Interviewer: The target is ATP synthase subunit delta from Bdellovibrionota: MKEKNVAKAYAKAIFSLGKESNINTAQELTALTEVINASNDLENVMFLDVFTIEEKTSVLNDVLTKLGLSQVVKSFINFLLQEKRIGILPLIFKEVIVMDDHEKGFMRGTIEGNADSIDTESLNKIKSFIKSQLGSEPELTYTKNEKITAGVRVTVEDYQIDASVDKQLNTLKESIING

The starting antibody Fv, numbered sequentially along each chain, is: VH: EVQLVESGGGLIQPGGSLRLSCVVSGFIFSWYGMSWIRQAPGKGLEWVSVIWDDGEIYYADSVKGRFTISRDSSQNTLYLQMNSLRAEDTAVYYCARYDGYFDAWGQGTLVTVSS VL: DIQMTQSPSPLSASVGDRVTITCQASQDVDFLLNWYQQKPGKAPKLLIHDASFLHAGVPSRFSGSGSGTDFTFTISSLQPEDIATYYCQQSYYDQLTFGGGTKVEIK

In silico complex, binder last:
């Protein structure tokens, strides 16, 4: 539907402006959305047609100032008010959050191994490999697993990489059988 | 590197059916919409269909009811099932990635509908 | 049933000329208008998205402007490698309609 197309386009614009200005627009829009969602009165002022643009702008700018939001986000919100598109702000926010998740690589995962920790060089090699396979650098947390005899098991969201000894033995077995 | 590779084109008689495939790599398939665009010989580009990342589907009026777009994320493959083919469906069919615009395209596969 | 009308079509110009192609939408498409280049025998290639944003790797001699129903695509100084057909395409409605194309030739 056209609201979804428009919301995606506006989300790309504000996310890009934030990146250019070194501003975390996802964080700022989250703060604003939380304040709006916590107040039925504020939701009504923002989204109901019974209030003038001037009334909506006055109330909203007070909220924006109290939250300490950047001029980039303040200007964006006021632009939506003037263009009578404030009603799609929830869709825009949703799209910005998706974009932020994707950029943060987004791709959270675990590394399991028998050692107490993993050295930085091995960690970086694993991150580089995952980036080459999935297109983004993952955020990985190491967890000791005594059942891993040698090597590591890496799980990223629904994608799993298994470099354990058990996996290596299965690979060798299949090579011999098919070979 | 983003790659889109179409296949399944060929010569078919009017009233026949074909299924096109597009295998993708180099990006997370489920994050993007996908689309088919066609170009008849010597003619311009004509949008055919889109399937959004959330599964919403839209068709051009010229193919609605005859063509079905689908995707299989486990195989990184986009499909176009074309039924009740007509001579005017003769074209090169392109697979394209969509996120508000078509920023990656395959090389196309030729479909010829002729007696 | 949104219609996208491009003009001129075709267009002949000399190397170094400023080339302007217009695209008119039959209905308001906000700024959600894209421009593509297609060279003979090749797949199309995105040049400009959302009216005025230059796609990565595209030379700065290409530009776009406009909103609503009237859009303009400009090549500031035509180069021999710019011989191609140029298409506009709107993403505001569910039907992702292309314009008819403008073939650019060297005189």
């Amino acid at each position: 539907m056209k609201e979804k197309n428009v919301a995606k386009a506006y989300a790309k614009a504000i996310f890009s402006l934030g990146k250019e200005s070194n501003i975390n627009t996802a964080q700022e829009l989250t703060a604003l959305t939380e304040v709006i969602n916590a107040s039925n009165d504020l939701e009504n002022v923002m989204f109901l047609d019974v209030f003038t643009i001037e009334e909506k702008t006055s109330v909203l700018n007070d909220v924006l100032t109290k939250l300490g939001l950047s001029q980039v986000v303040k200007s964006f919100i006021n632009f939506l008010l003037q263009e009578k598109r404030i009603g799609i702000l929830p869709l825009i926010f949703k799209e910005v959050i998706v974009m932020d998740d994707h950029e943060k690589g987004f791709m959270r995962g675990t590394i399991e191994g028998n050692a107490d920790s993993i050295d930085t060089e091995s960690l970086n090699k694993i991150k580089s490999f995952i980036k080459s396979q999935l297109g983004s650098e993952p955020e990985l947390t190491y967890t000791k697993n005594e059942k891993i005899t040698a090597g590591v098991r890496v799980t990223v969201e629904d994608y799993q990489i298994d470099a354990s000894v058990d996996k290596q033995l299965n690979t060798l077995k299949e090579s011999i059988i098919n070979g | 590197e983003v790659q889109l590779v179409e296949s399944g084109g060929g010569l078919i008689q009017p009233g026949g059916s074909l299924r096109l495939s597009c295998v993708v790599s180099g990006f997370i398939f489920s994050w993007y919409g996908m689309s088919w665009i066609r170009q008849a010989p010597g003619k311009g580009l004509e949008w055919v269909s889109v399937i959004w990342d959330d599964g919403e589907i839209y068709y051009a009026d010229s193919v609605k009811g005859r063509f079905t777009i689908s995707r299989d994320s486990s195989q990184n493959t986009l499909y176009l099932q074309m039924n009740s083919l007509r001579a005017e469906d003769t074209a090169v069919y392109y697979c394209a990635r969509y996120d508000g615009y078509f920023d990656a395209w395959g090389q196309g596969t030729l479909v010829t509908v002729s007696s | 049933d949104i219609q996208m009308t491009q003009s001129p079509s075709p267009l002949s110009a000399s190397v170094g000329d400023r080339v302007t192609i217009t695209c008119q939408a039959s209905q308001d498409v906000d700024f959600l208008l894209n421009w593509y280049q297609q060279k003979p025998g090749k797949a199309p290639k995105l040049l400009i998205h959302d009216a005025s944003f230059l796609h990565a790797g595209v030379p700065s001699r290409f530009s776009g402007s406009g909103s609503g129903t009237d859009f303009t695509f400009t090549i500031s100084s035509l180069q021999p490698e710019d011989i191609a057909t140029y298409y506009c395409q709107q993403s505001y409605y569910d039907q992702l309609t292309f314009g008819g194309g403008t073939k650019v030739e060297i005189k």

Designer: Every structure and binding effect here is a computer prediction, not a measurement.

Interviewer: What does VH Y58N, in CDR-H2, do?

Designer: It outperforms the starting design in silico and becomes the best design so far. VH Tyr58 only grazes target Met1, and asparagine makes no lasting contact. The pose shifts, however, and VH Asp53 and Glu56 gain salt bridges to target Lys4 and Lys2, respectively, while VL Tyr92 loses some contacts. The benefit may come indirectly from this pairing of opposite charges.

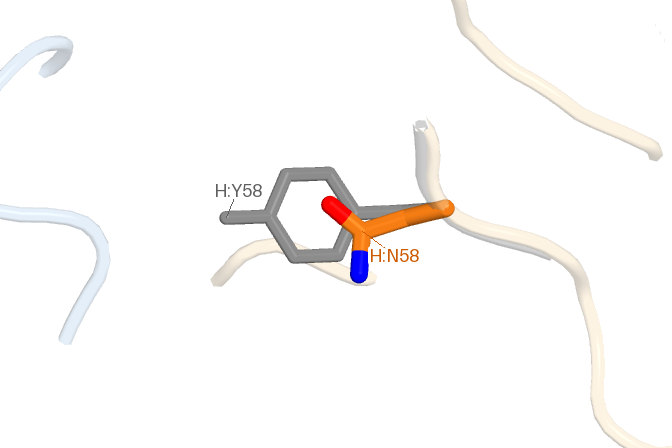
VH Y58N, with the old binder laid onto the new pose and no target residue near enough to draw; close-ups show old side chains in gray, new ones in orange and target residues in blue. Each close-up shows one of several predicted models, with close polar atoms joined by dashes; the text follows the consensus of the predictions, so the two can differ.

Interviewer: How about VH D53E + VL D50F, in CDR-H2 and CDR-L2?

Designer: Predicted binding is essentially unchanged, so neither is kept. VH Asp53 pairs with target Lys4 and Lys8, whereas the longer glutamate keeps only Lys8. VL Phe50 rests against target Ala9 and Lys12, where aspartate just brushed Ala9. The pose moves and VH Glu56 loses its salt bridge, so gains and losses may cancel.

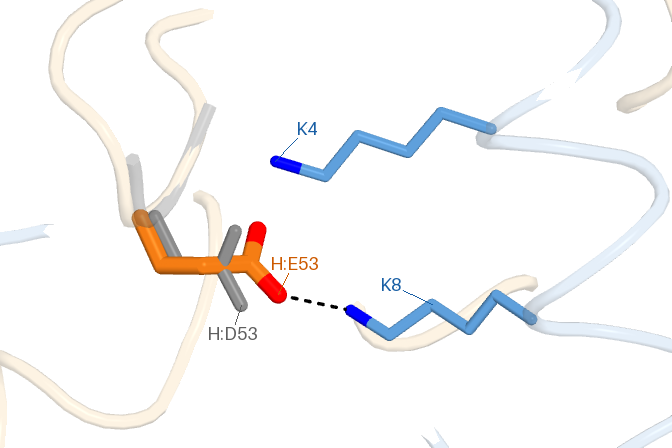
VH D53E with target Lys4 and Lys8.

Interviewer: And VL D50L by itself?

Designer: Predicted binding again stays about level, and VL Asp50 remains. Leucine also lies against target Ala9 and Lys12, and VL Phe31 and Phe53 reach target Ala13. However, VH Asp99 loses its backbone hydrogen bond to target Lys12. There seems to be room for a hydrophobic side chain here, but little reward.

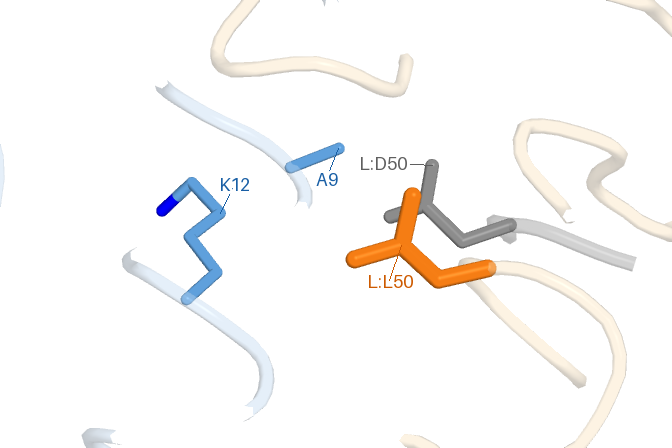
VL D50L with target Ala9 and Lys12.

Interviewer: What happens with VH E56G + VL D30N, in CDR-H2 and CDR-L1?

Designer: The modelled interaction gets weaker, and the variant is dropped. Glycine gives up the salt bridge from VH Glu56 to target Lys2. VL Asp30 has a salt bridge to target Arg85 and a hydrogen bond to target Tyr10, but neutral asparagine hardly meets Arg85. Removing acids from a basic surface is a plausible cause, though I cannot divide the cost between them.

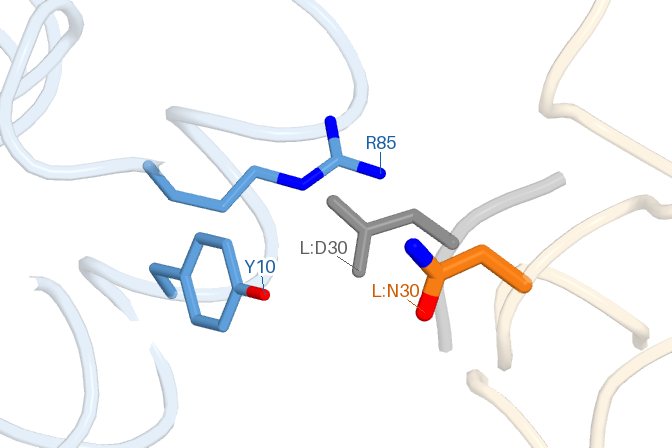
VL D30N with target Tyr10 and Arg85.

Interviewer: What about VH Y101K + VL L32D, in CDR-H3 and CDR-L1?

Designer: This underperforms the best design so far by a wide margin in silico and is discarded. VH Tyr101 normally hydrogen-bonds to target Lys12, while VL Leu32 sits against target Asn5, Val6 and Ala9. The variant has no reliable placement, so its contacts are unknown. A lysine beside a lysine could hurt, as could an acid on a largely nonpolar helix face.

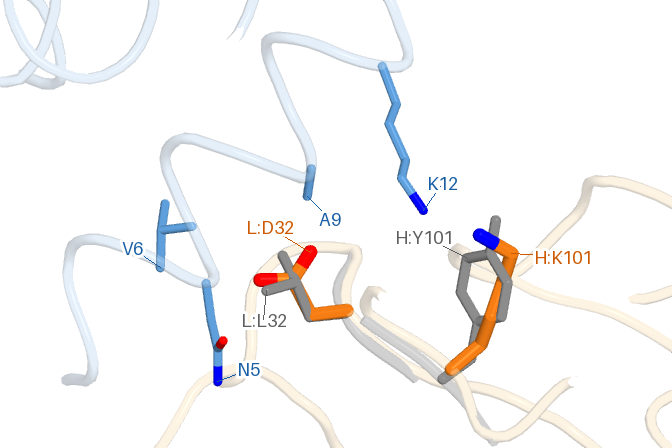
VL L32D and VH Y101K, laid onto the earlier design's pose, with target Asn5, Val6, Ala9 and Lys12.

Interviewer: How does VH G55L + VL S91G + VL L96V fare, across CDR-H2 and CDR-L3?

Designer: Predicted binding is reduced, so all are left behind. VH Leu55 skims target Asp158, where glycine had no stable contact. VL Gly91 preserves serine's backbone hydrogen bond to target Asn5, but VL Val96 loses leucine's faint contact with that residue. The pose also shifts, breaking salt bridges from VH Asp53 and Glu56 to target Lys4 and Lys2, which may matter more than these local changes.

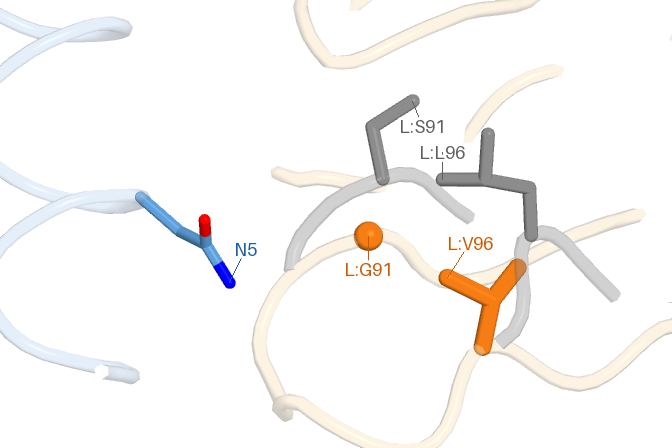
VL S91G and VL L96V with target Asn5.

Interviewer: What comes of VH G26D + VH D54P, in CDR-H1 and CDR-H2?

Designer: Predicted binding is stronger, making this the best design so far. VH position 26 has no persistent target contact either way. VH Asp54 pairs with target Lys4 but also lies near the like-charged target Asp158. Proline gives up the salt bridge, removes that repulsion and nestles against target Asp158 and Tyr159.

In the shifted pose, VH Ile28 and Trp31 reach target Ser136, and VH Ser30 makes a backbone hydrogen bond to target Tyr159, although VH Glu56 leaves target Lys2. The broader footprint probably helps, but neither substitution is tested alone.

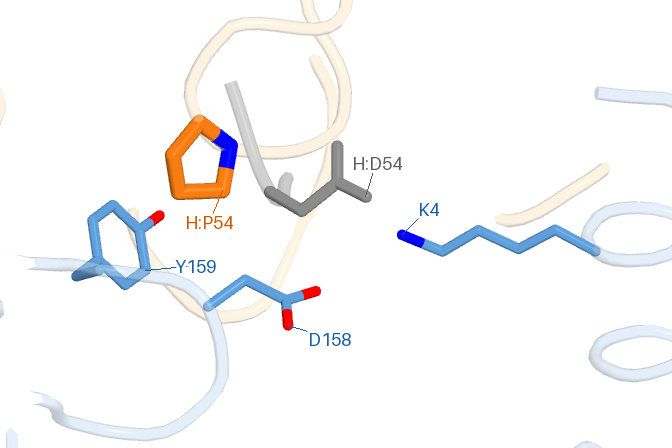
VH D54P with target Lys4, Asp158 and Tyr159.

Interviewer: Where does VH S30D + VL L32Q lead, with a substitution in each chain's first CDR?

Designer: The pair is computed to be strongly unfavorable and is not kept. VH Ser30 fits against target Leu134 and hydrogen-bonds to its backbone, where a charged aspartate may sit poorly. Glutamine at VL position 32 replaces the leucine covering target Asn5, Val6 and Ala9 with a polar group. No trustworthy pose emerges, and either substitution could be responsible.

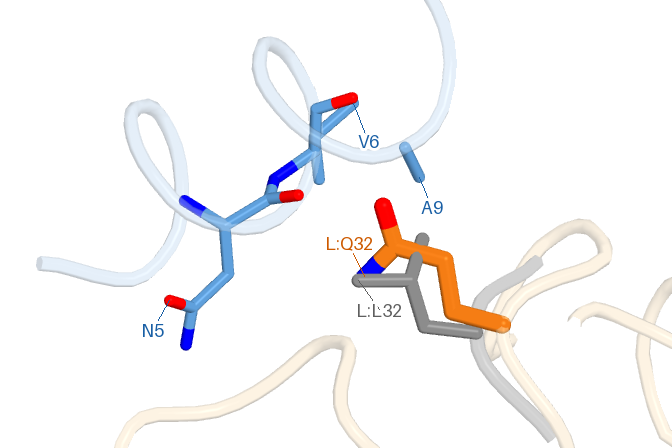
VL L32Q with target Asn5, Val6 and Ala9.

Interviewer: What is the effect of VH Y101R alone?

Designer: Predicted binding is far weaker, so tyrosine stays. VH Tyr101 both hydrogen-bonds to target Lys12 and lies against it, whereas the arginine variant cannot be placed with confidence. Losing that fit and bringing a positive charge near Lys12 is a likely explanation, consistent with the earlier lysine variant.

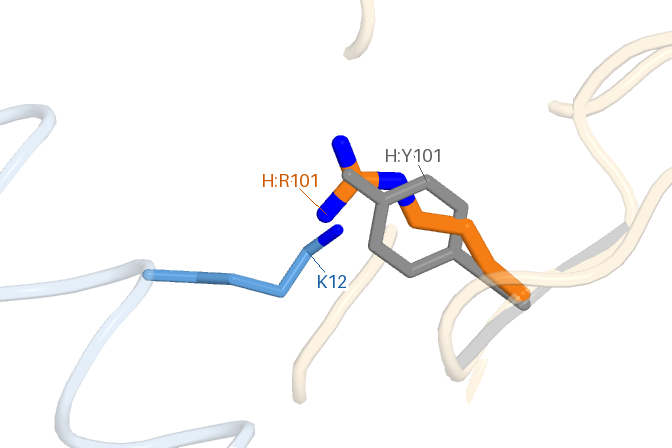
VH Y101R, laid onto the earlier design's pose, with target Lys12.

Interviewer: And VH I28L + VL Y92G, in CDR-H1 and CDR-L3?

Designer: The modelled interaction gets much weaker, and both are set aside. VH Ile28 leans on target Ser136, but leucine finds no regular partner. VL Tyr92 covers target Lys2 and Val6 and makes a backbone hydrogen bond to target Asn5; glycine, with no ring, makes only glancing contacts. The pose shifts, and new contacts from CDR-L1 apparently fail to compensate. This variant cannot separate the two losses.

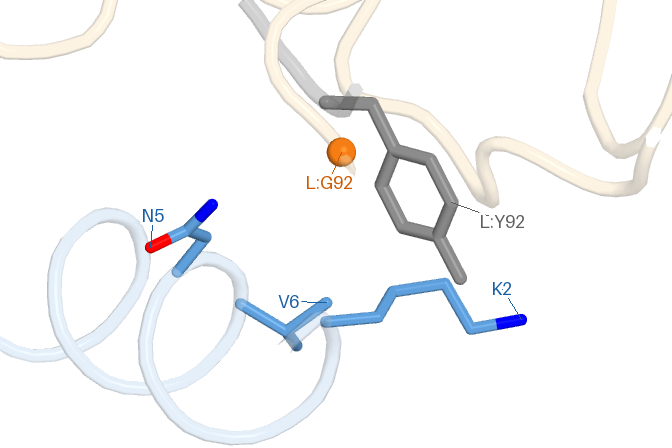
VL Y92G with target Lys2, Asn5 and Val6.

Interviewer: What does VH W31Y do in CDR-H1?

Designer: It sharply reduces predicted binding, so tryptophan is retained. VH Trp31 spans target His102, Gly105, Met107 and Ser136. Tyrosine keeps His102 and Met107 and reaches target Glu157, but misses Gly105 and Ser136. Nearby, VH Ile28 and Ser30 lose their hold on target Ser136 and Leu134. The larger indole ring seems to seat the whole loop.

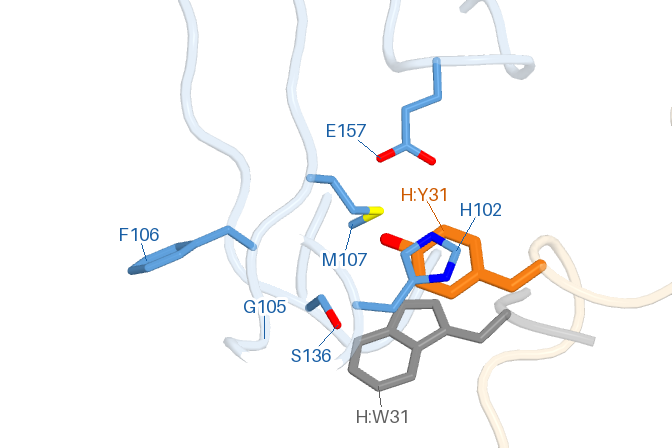
VH W31Y with target His102, Gly105, Phe106, Met107, Ser136 and Glu157.

Interviewer: How about VL F31R + VL S91D + VL D94R, in CDR-L1 and CDR-L3?

Designer: The variant underperforms badly in silico and is dropped. VL Phe31 ordinarily lies on target Ala9 and Tyr10, while VL Ser91 and Asp94 lightly touch the target around Asn5. The new pose is too uncertain to read. Replacing a packed ring with a charge, and adding arginines near a lysine-rich helix, could both hurt, but no cause is isolated.

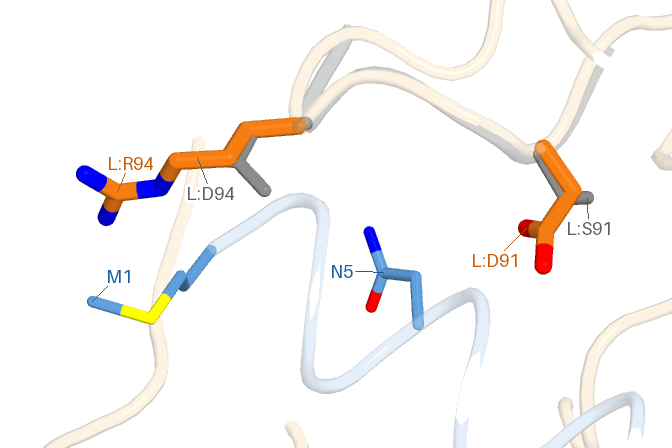
VL D94R and VL S91D, laid onto the earlier design's pose, with target Met1 and Asn5.

Interviewer: What if VH I28L is made on its own?

Designer: Predicted binding is much weaker, and isoleucine stays. Leucine contacts target Leu134 and Gly135 instead of Ser136. Hydrogen bonds from VH Ser30 and framework Arg71 to target Tyr159 disappear, as does the salt bridge from VH Asp53 to target Lys4. These side chains are isomers, so shape appears to be what matters. This substitution alone could account for the earlier result with VL Y92G.

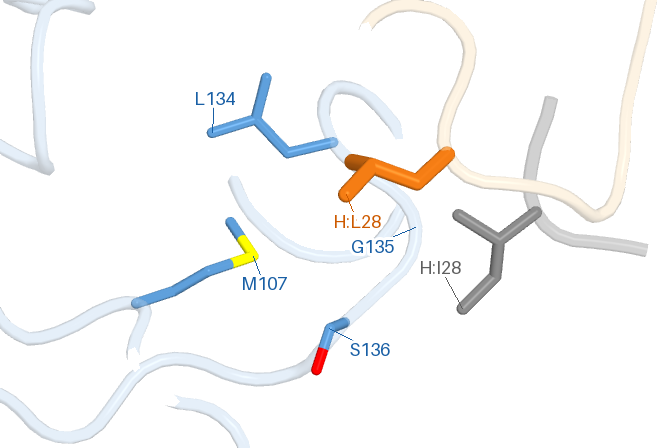
VH I28L with target Met107, Leu134, Gly135 and Ser136.

Interviewer: What about VL Y92W?

Designer: It is computed to be unfavorable and is not adopted. Tryptophan still covers target Lys2 and Val6, but the backbone hydrogen bond to target Asn5 is gone, and VL Tyr93 loses its contact with target Lys2. The bulkier ring may nudge CDR-L3 out of position.

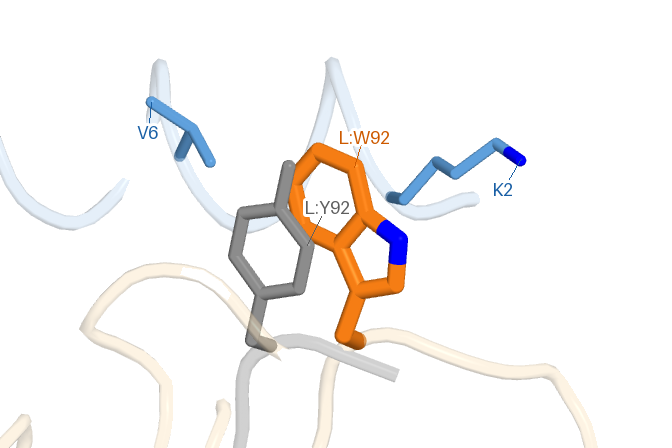
VL Y92W with target Lys2 and Val6.

Interviewer: What happens with VH W52Q + VL F53N + VL H55E, in CDR-H2 and CDR-L2?

Designer: Predicted binding is improved, and this becomes the best design so far. VH Trp52 rests on target Lys8, while glutamine has no sustained contact. Neither VL position consistently touches the target, before or after. VH Asp53 gains packing against target Asp158, and VH Tyr101 loses packing against target Lys12. These contacts do not explain the gain, and no single substitution can be credited.

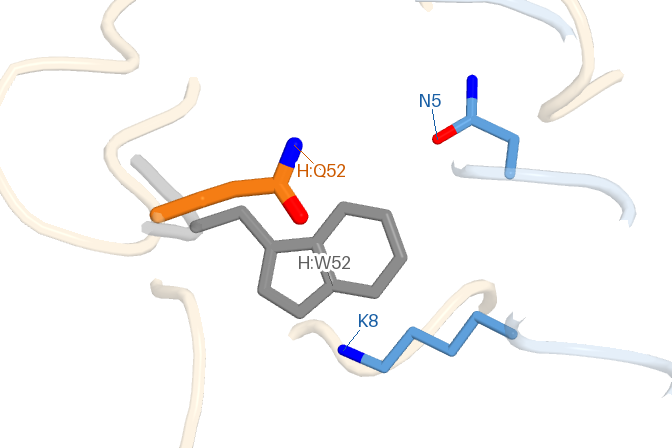
VH W52Q with target Asn5 and Lys8.

Interviewer: And VH I28T?

Designer: The modelled interaction gets weaker, so VH Ile28 is kept. Threonine loses the packing on target Ser136 and only brushes target Leu134 and Gly135. It branches like isoleucine but is smaller and more polar. Together with the leucine result, this suggests the site needs both isoleucine's shape and its nonpolar bulk.

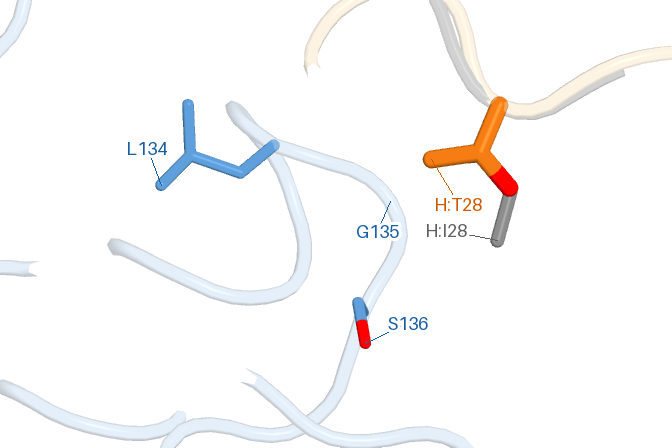
VH I28T with target Leu134, Gly135 and Ser136.

Interviewer: Which design is best overall?

Designer: The one carrying VH G26D + VH W52Q + VH D54P + VH Y58N + VL F53N + VL H55E. Its predicted binding is far stronger than the starting design's, and its interface is modelled with confidence.

Its sequence is: VH: EVQLVESGGGLIQPGGSLRLSCVVSDFIFSWYGMSWIRQAPGKGLEWVSVIQDPGEINYADSVKGRFTISRDSSQNTLYLQMNSLRAEDTAVYYCARYDGYFDAWGQGTLVTVSS VL: DIQMTQSPSPLSASVGDRVTITCQASQDVDFLLNWYQQKPGKAPKLLIHDASNLEAGVPSRFSGSGSGTDFTFTISSLQPEDIATYYCQQSYYDQLTFGGGTKVEIK

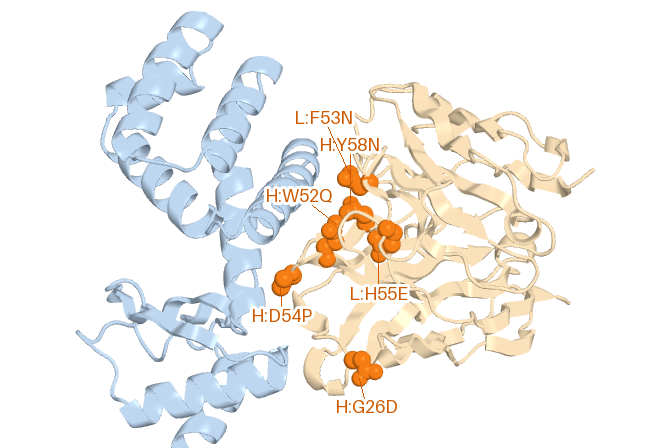
The whole final complex, with the target in pale blue, the binder in pale orange and side chains that differ from the start as orange spheres.

Interviewer: What does this target want from a binder?

Designer: The predictions favor a close fit on two neighboring surfaces. On the target's N-terminal helix, they favor VL Phe31 and Leu32 as hydrophobic cover, VL Tyr92 against target Lys2 and Val6, and VH Tyr101 beside target Lys12. Acids meet the basic residues: VH Glu56 pairs with target Lys4, VH Asp99 with target Lys12, and VL Asp30 with target Arg85.

On the other surface, they favor the broad ring of VH Trp31 across target His102, Gly105, Met107 and Ser136, with VH Ile28 also on Ser136. Small, polar VH Ser30 meets target Leu134, while uncharged VH Pro54 and the hydrogen-bonding VH Arg71 meet target Tyr159.

Single substitutions give the firmest evidence, for keeping VH Ile28, Trp31 and Tyr101 and VL Tyr92. The predictions argue against even conservative swaps at these positions and against positive charge beside target Lys12. More tentatively, they discourage removing the paired acids or making VL Phe31 and Leu32 polar.